# Refining a nanobody against a nucleotidyltransferase domain protein

The target is a polymerase beta nucleotidyltransferase domain-containing protein from Cytophagales.

Target sequence: MAIVTDLEKVNWKVTDIMKKHYGESLAKIILYGSYARGDFHEESDVDYVVLLDRENVSPFMEVTTTVSDRNDYYLETFIHISAVVVSHSQYLTSNRPFYKEVRKDGKVIYERGLVPSFA

Starting nanobody, numbered sequentially rather than by an antibody scheme: QVQLQESGGGLVQAGGSLRLSCAASGITSSNYILAWYRQTPGKQRERIAIISNKGYLFYVDSVKGRFTISRDDAKNTMYLQMNSLIPEDTAVYYCNLRTLSTYRRNSFWGRGTQVTVSS

A model of the two together, with the target as the first chain:
């Protein structure tokens, strides 16, 4: 049994962390990697791409924005949240292998402004 | 420079008890976890118990209720109390430390100690 027993709870936690730090610039969060494919192991990271409506996103610098919250979660639950923060527009237009993987296997777990349709 | 040394392994009859110790030195990170792993020949190492420097705990189901992980901060030593041992517990036991920083997680291992449980 993997250490992660309730992925929806992890998705909620990631969304809470990202909303705290990015507010209205947060466009979308996408689960990718082994948890999106279903081939995870007990020590697998839970991998997310975080899309910001911002033109100049430095993924390296954005690690520092969320690291304390992600480390606190890890020290409590032993679940490592891996988050790559990038420009939404760059994600939509880039053909880099990383983005192709995310488009292929990723599952959107948060999208700003999504409102359920009513009949 | 983190160094880990296990001790306390040996031969024990089924139903018996052993206490493993892991002496640690060189820890400079304020956030880390300590864990016990075990390995039988031909199999991958299995993480069986975890303790954070904040005292949060995890056990795999196969040892829960029988094994207890603990820390003595004054001695920089982690312990694994193993009770109600069964032949399936026979393995080399390793202690592991993982440090958390902004950009890296470093992992450090002891050399291992053999535990043999005879029927």
């Amino acid at each position: 049994m993997a250490i992660v027993t309730d992925l929806e709870k992890v998705n909620w936690k990631v969304t809470d962390i990202m909303k705290k730090h990015y507010g209205e610039s947060l466009a979308k969060i996408i689960l990718y990697g082994s948890y999106a494919r279903g081939d995870f192991h007990e020590e697998s990271d839970v991998d997310y791409v975080v899309l910001l409506d911002r033109e100049n996103v430095s993924p390296f610098m954005e690690v520092t924005t969320t690291v304390s919250d992600r480390n606190d979660y890890y020290l409590e639950t032993f679940i490592h949240i891996s988050a790559v923060v990038v420009s939404h527009s760059q994600y939509l237009t880039s053909n880099r292998p990383f983005y192709k993987e995310v488009r292929k296997d990723g599952k959107v777990i948060y999208e700003r402004g999504l409102v359920p349709s009513f009949a | 420079q983190v160094q880990l040394q296990e001790s306390g392994g040996g031969l024990v009859q089924a139903g018996g008890s052993l206490r493993l110790s892991c002496a640690a030195s060189g820890i400079t990170s304020s956030n880390y976890i300590l864990a016990w792993y075990r390995q039988t020949p031909g199999k991958q190492r299995e993480r069986i118990a975890i303790i954070s420097n904040k005292g949060y705990l995890f056990y795999v189901d196969s040892v829960k209720g029988r094994f207890t992980i603990s820390r003595d901060d004054a001695k920089n030593t982690m312990y694994l109390q193993m009770n109600s041992l069964i032949p399936e517990d026979t393995a080399v036991y390793y202690c592991n430390l993982r440090t958390l920083s902004t950009y890296r997680r470093n992992s450090f291992w002891g050399r291992g100690t053999q535990v043999t449980v005879s029927s």

Every binding outcome here is computed from predicted structures, and nothing is measured.

## The CDR loops along the target's helical surface

The first design combines Y56→F in CDR2 with T102→I in CDR3. In the starting nanobody, Y56 lies against the target's E76 and F78, while T102 rests on the target's T64. The variant shows greatly reduced predicted binding, and the model cannot place it on the target with confidence. Each substitution removes a hydroxyl group, so polarity may matter at either site, but their effects cannot be separated. The starting sequence remains the working design.

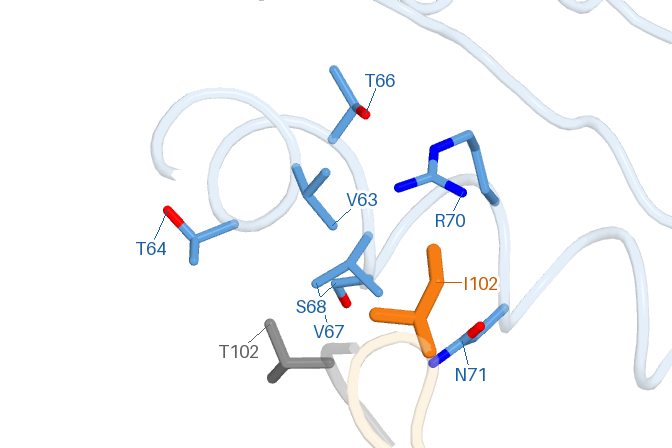
T102→I near the target's T64 and V67, with the variant overlaid on the earlier pose, the old side chain in gray, the new one in orange and target residues in blue. Each close-up shows one of several predicted models, with close polar atoms joined by dashes; the discussion ignores those that don't recur across predictions.

Next is N31→Q in CDR1, where the asparagine touches the target's L75. Checked in silico, this looks like an upgrade in predicted binding. Q31 meets the same leucine, so the contacts do not explain the gain, though the extra methylene may let the amide sit more comfortably. Q31 enters the working design.

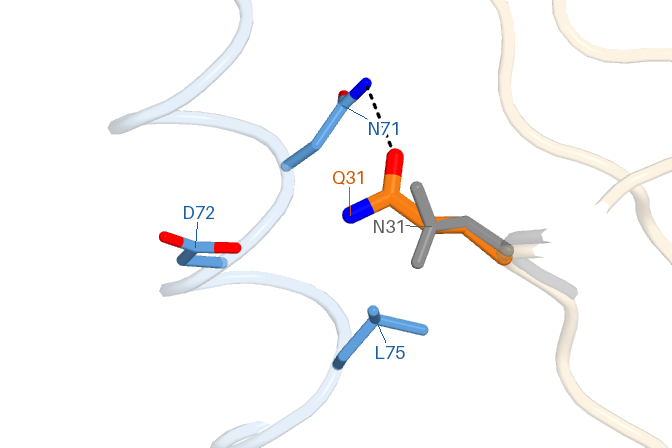
N31→Q beside the target's N71, D72 and L75.

L100→R changes a CDR3 leucine that nestles among the target's N71, Y74 and L75. The model expects binding to fall sharply, and it finds no reliable bound arrangement. An aromatic ring and a leucine make this patch of the target largely nonpolar, and it probably offers little compensation for burying a long, charged side chain. L100 stays.

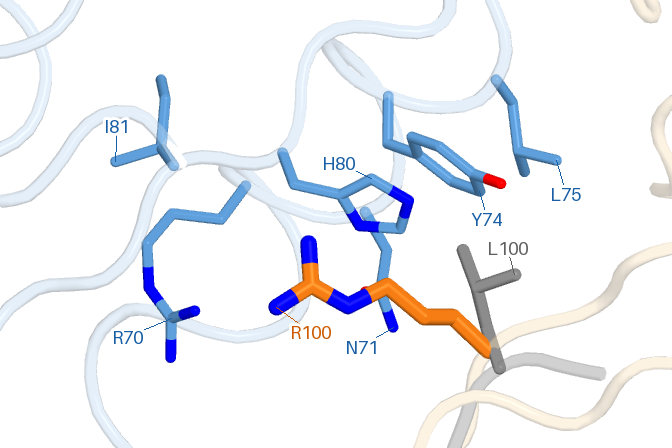
L100→R among the target's N71, Y74, L75 and H80.

T102→F puts an aromatic ring in place of the CDR3 threonine that contacts the target's T64. My guess, going by the prediction, is that it weakens binding. F102 keeps that contact and also reaches the target's V67, but the binder's neighboring Y103 loses its own contact with the target's T64. The ring may crowd the loop, a reminder that a contact gained at one position can cost a neighbor its fit. The working design keeps T102.

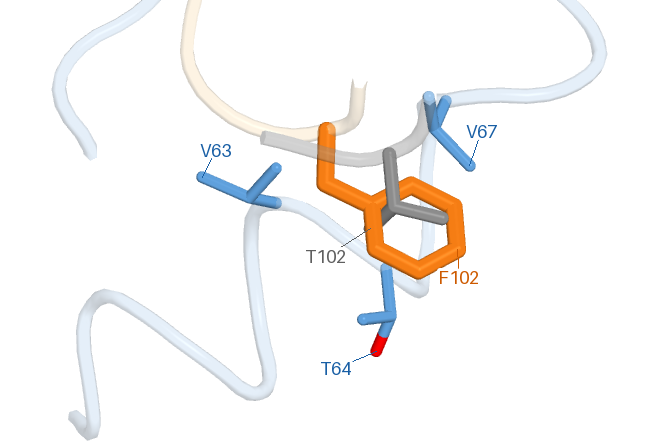
T102→F next to the target's V63, T64 and V67.

## CDR2 around the target's L75, E76 and F78

Y56→T and L57→F change adjacent CDR2 residues. The tyrosine leans on the target's E76 and F78, whereas the leucine only grazes F78. In the model, this variant behaves as a severely compromised binder and is set aside. T56 still touches both target residues and adds a hydrogen bond to the backbone of the target's L75, while F57 remains peripheral. These contacts do not account for the loss. Threonine may cover less surface than tyrosine, or the new ring at 57 may disturb the loop.

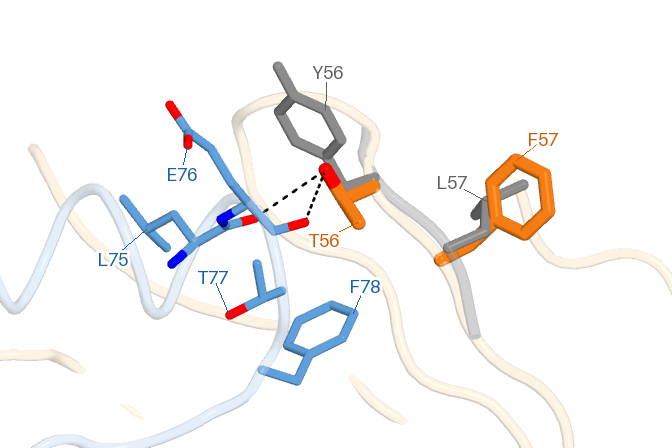
Y56→T and L57→F alongside the target's L75, E76, T77 and F78.

S52→R replaces a CDR2 serine that hydrogen-bonds to the backbone of the target's L75 and fits against both L75 and F78. The variant shows far weaker predicted binding than the working design, with no dependable placement on the target. A serine so close to the target's main chain probably occupies a tight space that cannot accept arginine.

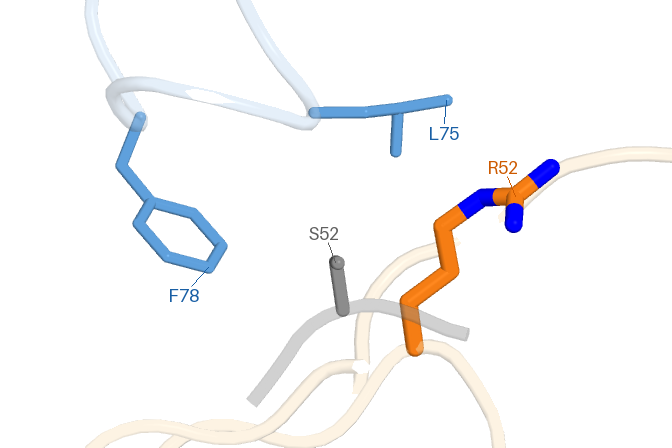
S52→R by the target's L75 and F78.

The next design pairs Y56→E with S101→T. The binder's Y56 covers the target's E76 and F78, and S101 in CDR3 brushes the target's V67 and N71. Checked in silico, the pair looks like a major downgrade in predicted binding, and no convincing complex emerges. Glutamate removes the ring and brings a negative charge near the target's acidic E76. That is a plausible cause, although a contribution from T101 cannot be excluded.

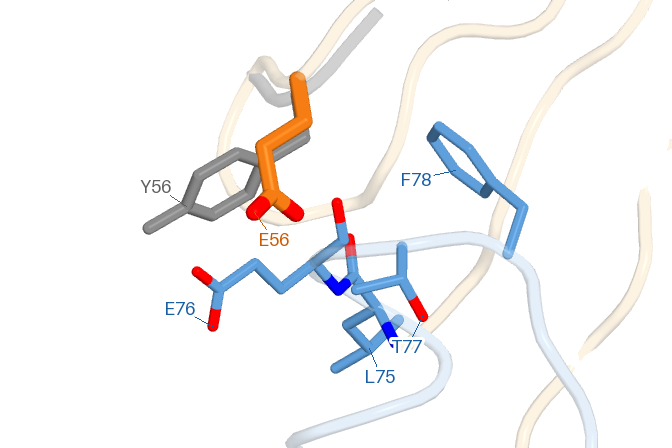
Y56→E near the target's E76 and F78, with the variant superimposed on the earlier pose.

S52→L puts a nonpolar side chain in place of the serine that bonds to the target's L75 backbone and touches its F78. The model expects binding to drop steeply and cannot settle on a bound position. Leucine might seem suited to such hydrophobic neighbors, but it fares as poorly as arginine. Both are larger than serine and lack its hydroxyl, which suggests that size or hydrogen bonding matters more here than charge.

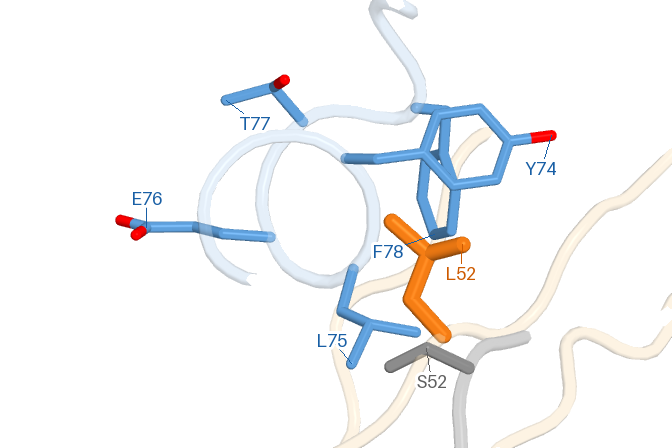
S52→L against the target's stretch from Y74 to F78.

Y56→D and L57→Q make CDR2 more polar, replacing the tyrosine on the target's E76 and F78 and the leucine at the fringe of F78. My guess from the model is that they weaken binding greatly, and the bound arrangement is too uncertain to interpret. Like glutamate, aspartate at 56 gives up aromatic surface and may repel the target's E76, though the glutamine could share responsibility.

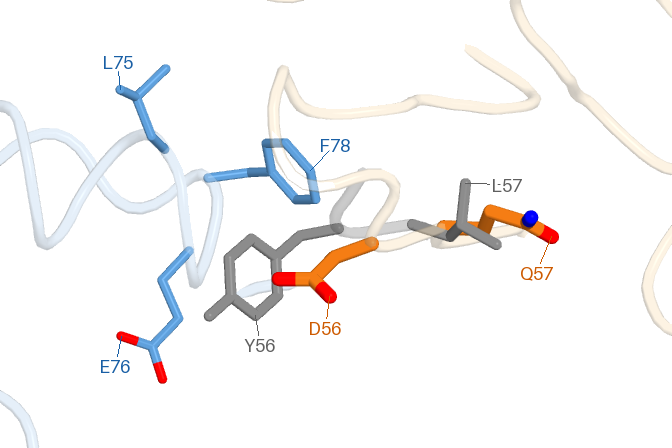
Y56→D and L57→Q near the target's L75, E76 and F78, with the variant overlaid on the earlier pose.

## CDR3 at the target's F60 and T64

S52→T and Y103→L alter separate loops. The binder's S52 bonds to the target's L75 backbone, while Y103 in CDR3 lies across the target's F60, V63 and T64. The variant behaves as a much poorer binder in the prediction, without a trustworthy docking geometry. Threonine keeps a hydroxyl but adds a methyl group where room may be scarce, and leucine keeps hydrophobicity but loses the flat ring. Either change could be responsible.

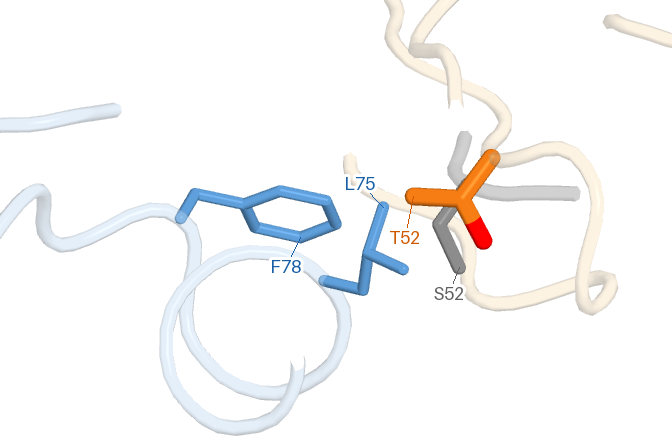
S52→T beside the target's L75 and F78.

Y103→D changes only the tyrosine that spans the target's F60, V63 and T64. This variant shows greatly reduced computed binding, and the model is unsure where it would sit. With no accompanying substitution, the loss belongs to position 103. A short, charged aspartate probably cannot cover this mostly nonpolar patch, and it is costly to strip of water.

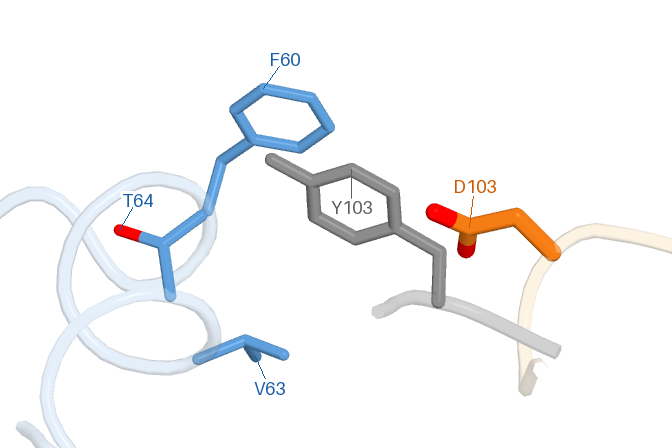
Y103→D by the target's F60, V63 and T64, with the variant placed on the earlier pose.

K54→L comes together with T102→H. The CDR2 lysine touches the target's L75, and the CDR3 threonine touches the target's T64. On an in silico check, this looks like a large downgrade in expected binding, with no credible complex to inspect. Leucine removes a positive charge near an acidic part of the target, while histidine, like phenylalanine before it, may be too bulky at 102. Neither is carried forward.

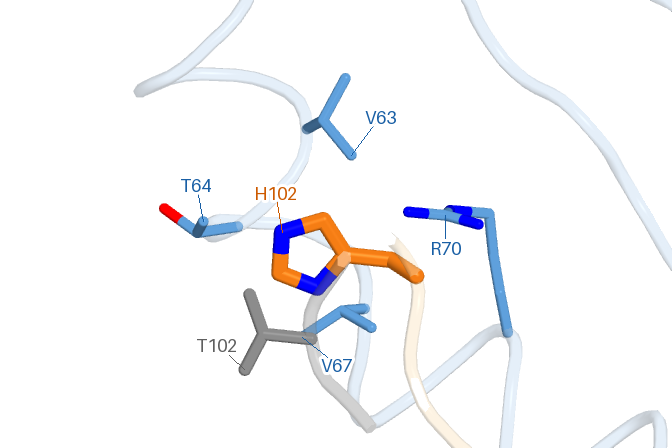
T102→H near the target's V63, T64, V67 and R70.

## The surface around the target's Y74 and F78

I33→S and Y56→N shrink two side chains that meet the target's F78. I33 in CDR1 also contacts the target's Y74, and Y56 also contacts its E76. For this pair, the model expects binding to fall a long way.

The nanobody shifts on the target. S33 hydrogen-bonds to the target's L75 backbone and touches L75 and F78, while N56 has no stable partner. The binder's A35 and R47 now reach the target's F78, and its S52 reaches the target's E76. Meanwhile, the binder's Q31 leaves the target's L75, and its Y37 and R47 no longer lie against the target's E43. The larger side chains probably help hold the original orientation, and both are retained.

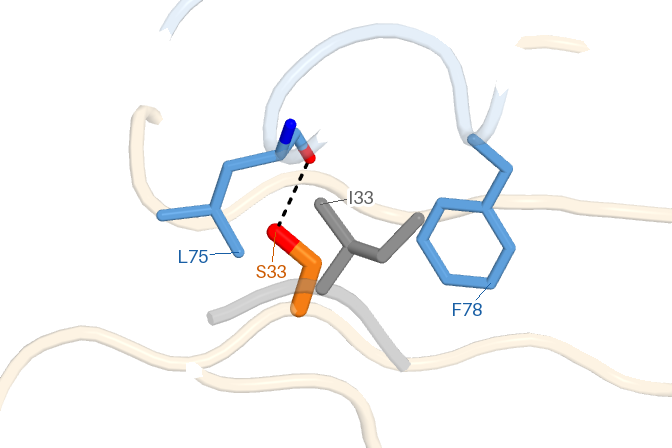
I33→S by the target's L75 and F78, with the old binder overlaid on the new pose.

R98→F and L100→G both fall in CDR3. The arginine forms a salt bridge with the target's E43, and the leucine sits among the target's N71, Y74 and L75. My reading of the prediction is that the pair weakens binding severely, and no well-defined complex results. Phenylalanine cannot form the salt bridge, while glycine removes a hydrophobic side chain and may loosen the loop. This design cannot tell us which matters more.

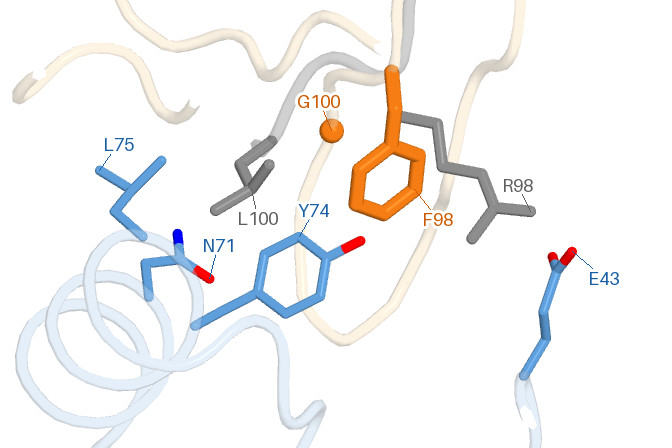
L100→G and R98→F near the target's E43, N71, Y74 and L75, with the variant superimposed on the earlier pose.

Y32→L in CDR1 accompanies L57→I in CDR2. The old residues make only glancing contact, Y32 with the target's L75 and L57 with its F78. In the model, this variant behaves as an improved binder. Both new side chains stay at the margin, but the binder's framework residue R47 gains a salt bridge with the target's E43. The benefit may be indirect, through a small adjustment in how the nanobody sits, and neither substitution can be credited alone. Both join Q31 in the working design.

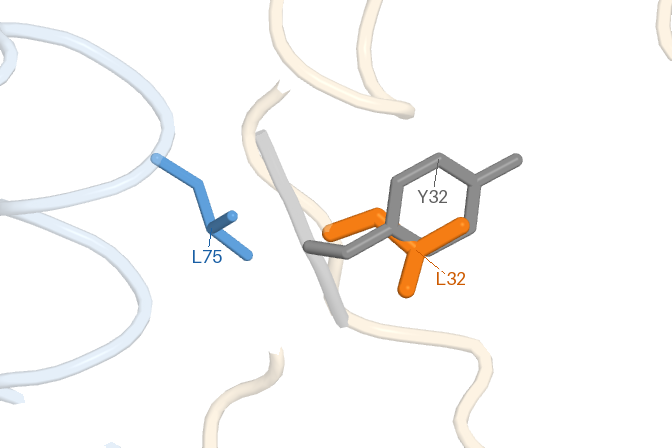
Y32→L next to the target's L75.

Y56→R replaces the tyrosine on the target's E76 and F78 with a positively charged side chain. The variant shows much lower predicted binding than the updated working design. R56 touches the same target residues without forming a salt bridge to E76, and the bridge between the binder's R47 and the target's E43 disappears. This single substitution shows that position 56 matters in its own right. Tyrosine's particular shape, a flat ring with a polar tip, probably suits the site better than a complementary charge does, and Y56 stays.

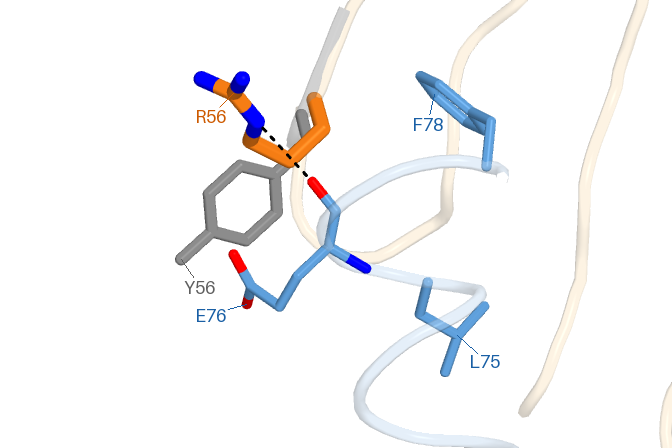
Y56→R alongside the target's L75, E76 and F78.

## CDR3 at the target's E43 and D45

N53→S is paired with R105→L. N53 in CDR2 only skims the target's L75. R105 in CDR3 forms a salt bridge with the target's D45, and it both hydrogen-bonds to and rests against the target's Y74 and H80. Checked in silico, the pair looks like an upgrade in predicted binding.

S53 remains marginal, while L105 keeps contact with the target's Y74 and H80 and gives up the polar bonds. Leucine may cover those rings without the cost of pulling a charged group out of water, although the serine could also contribute. Both substitutions enter the working design.

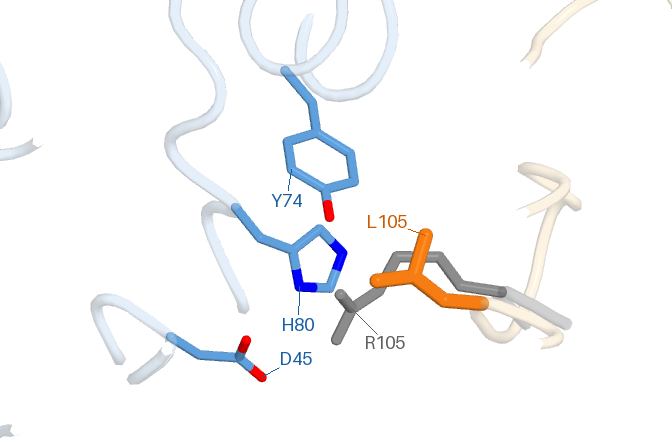
R105→L among the target's D45, Y74 and H80.

R98→F now appears alone. In the working design, this arginine pairs with the target's E43 and hydrogen-bonds to its Y74. The model expects binding to fall sharply. F98 makes neither bond and scarcely reaches the target's Y74. Unlike the binder's position 105, this site seems to depend on polar interactions that a hydrophobic side chain cannot replace, so R98 is kept.

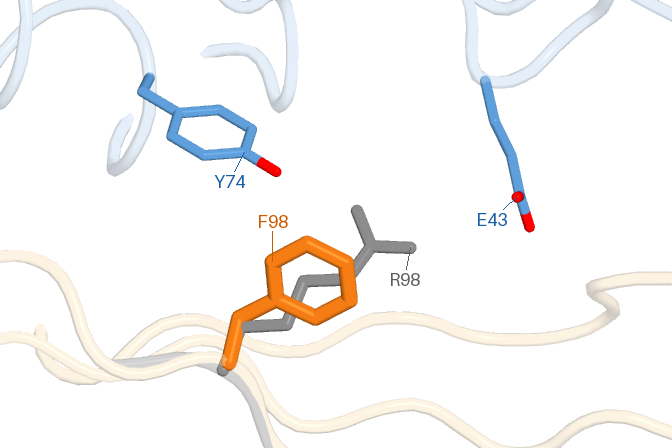
R98→F near the target's E43 and Y74.

K54→N and R98→Y each remove a positive charge. The binder's K54 by now forms salt bridges with the target's D72 and E76 as well as touching its L75, and R98 bonds to the target's E43 and Y74. My guess, following the model, is that the pair weakens binding greatly.

The nanobody adopts a different pose, with N54 hydrogen-bonding to the backbone of the target's T64, and Y98 to the target's D45 and H80. These bonds belong to another arrangement and do not reinforce the original interface. The lost charge pairs probably help orient the nanobody, though the lysine's share is not isolated. Neither substitution is adopted.

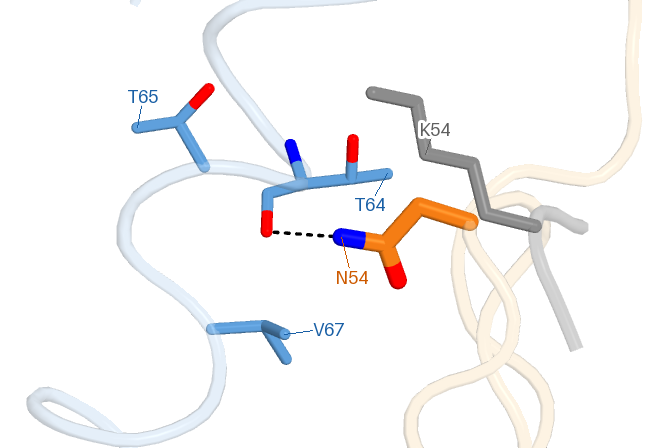
K54→N by the target's T64, T65 and V67, with the old binder overlaid on the new pose.

## The interface as a whole

The best design carries N31→Q, Y32→L, N53→S, L57→I and R105→L. It is predicted to bind far better than the starting nanobody, with moderate confidence in the modelled interface.

Final sequence: QVQLQESGGGLVQAGGSLRLSCAASGITSSQLILAWYRQTPGKQRERIAIISSKGYIFYVDSVKGRFTISRDDAKNTMYLQMNSLIPEDTAVYYCNLRTLSTYRLNSFWGRGTQVTVSS

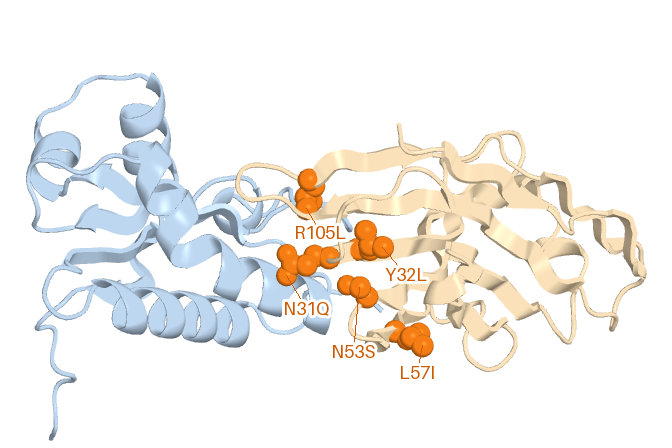
The final complex, with the target in pale blue, the binder in pale orange and side chains that differ from the start as orange spheres.

The predictions favor a binder that covers the target's Y74, L75 and F78 with hydrophobic and aromatic side chains, supplied here by I33, I50, Y56, F58 and L100. Beside them, the binder's position 52 is best left as a small serine bonded to the target's backbone. Every design that replaces Y56 fares much worse, although only arginine is tested alone. Toward the target's F60 and T64, the preferred binder residues are a compact threonine at 102 and a tyrosine at 103.

Around this core, the predictions favor specific polar partners. The binder's R98 pairs with the target's E43, supported by framework residues Y37 and R47, although R47 makes contact without a salt bridge in the final model. The binder's K54 pairs with the target's D72 and E76, and its Q31 now hydrogen-bonds to the target's N71. A salt bridge to the target's D45 appears dispensable, with leucine at binder position 105 lying against the target's Y74 and H80.

In the binder, the predictions argue against bulk at 52 or 102, charge at 56, 100 or 103, and an aromatic replacement for R98. They favor preserving that core and making modest changes around it, as with Q31, the pair L32 and I57, and the pair S53 and L105.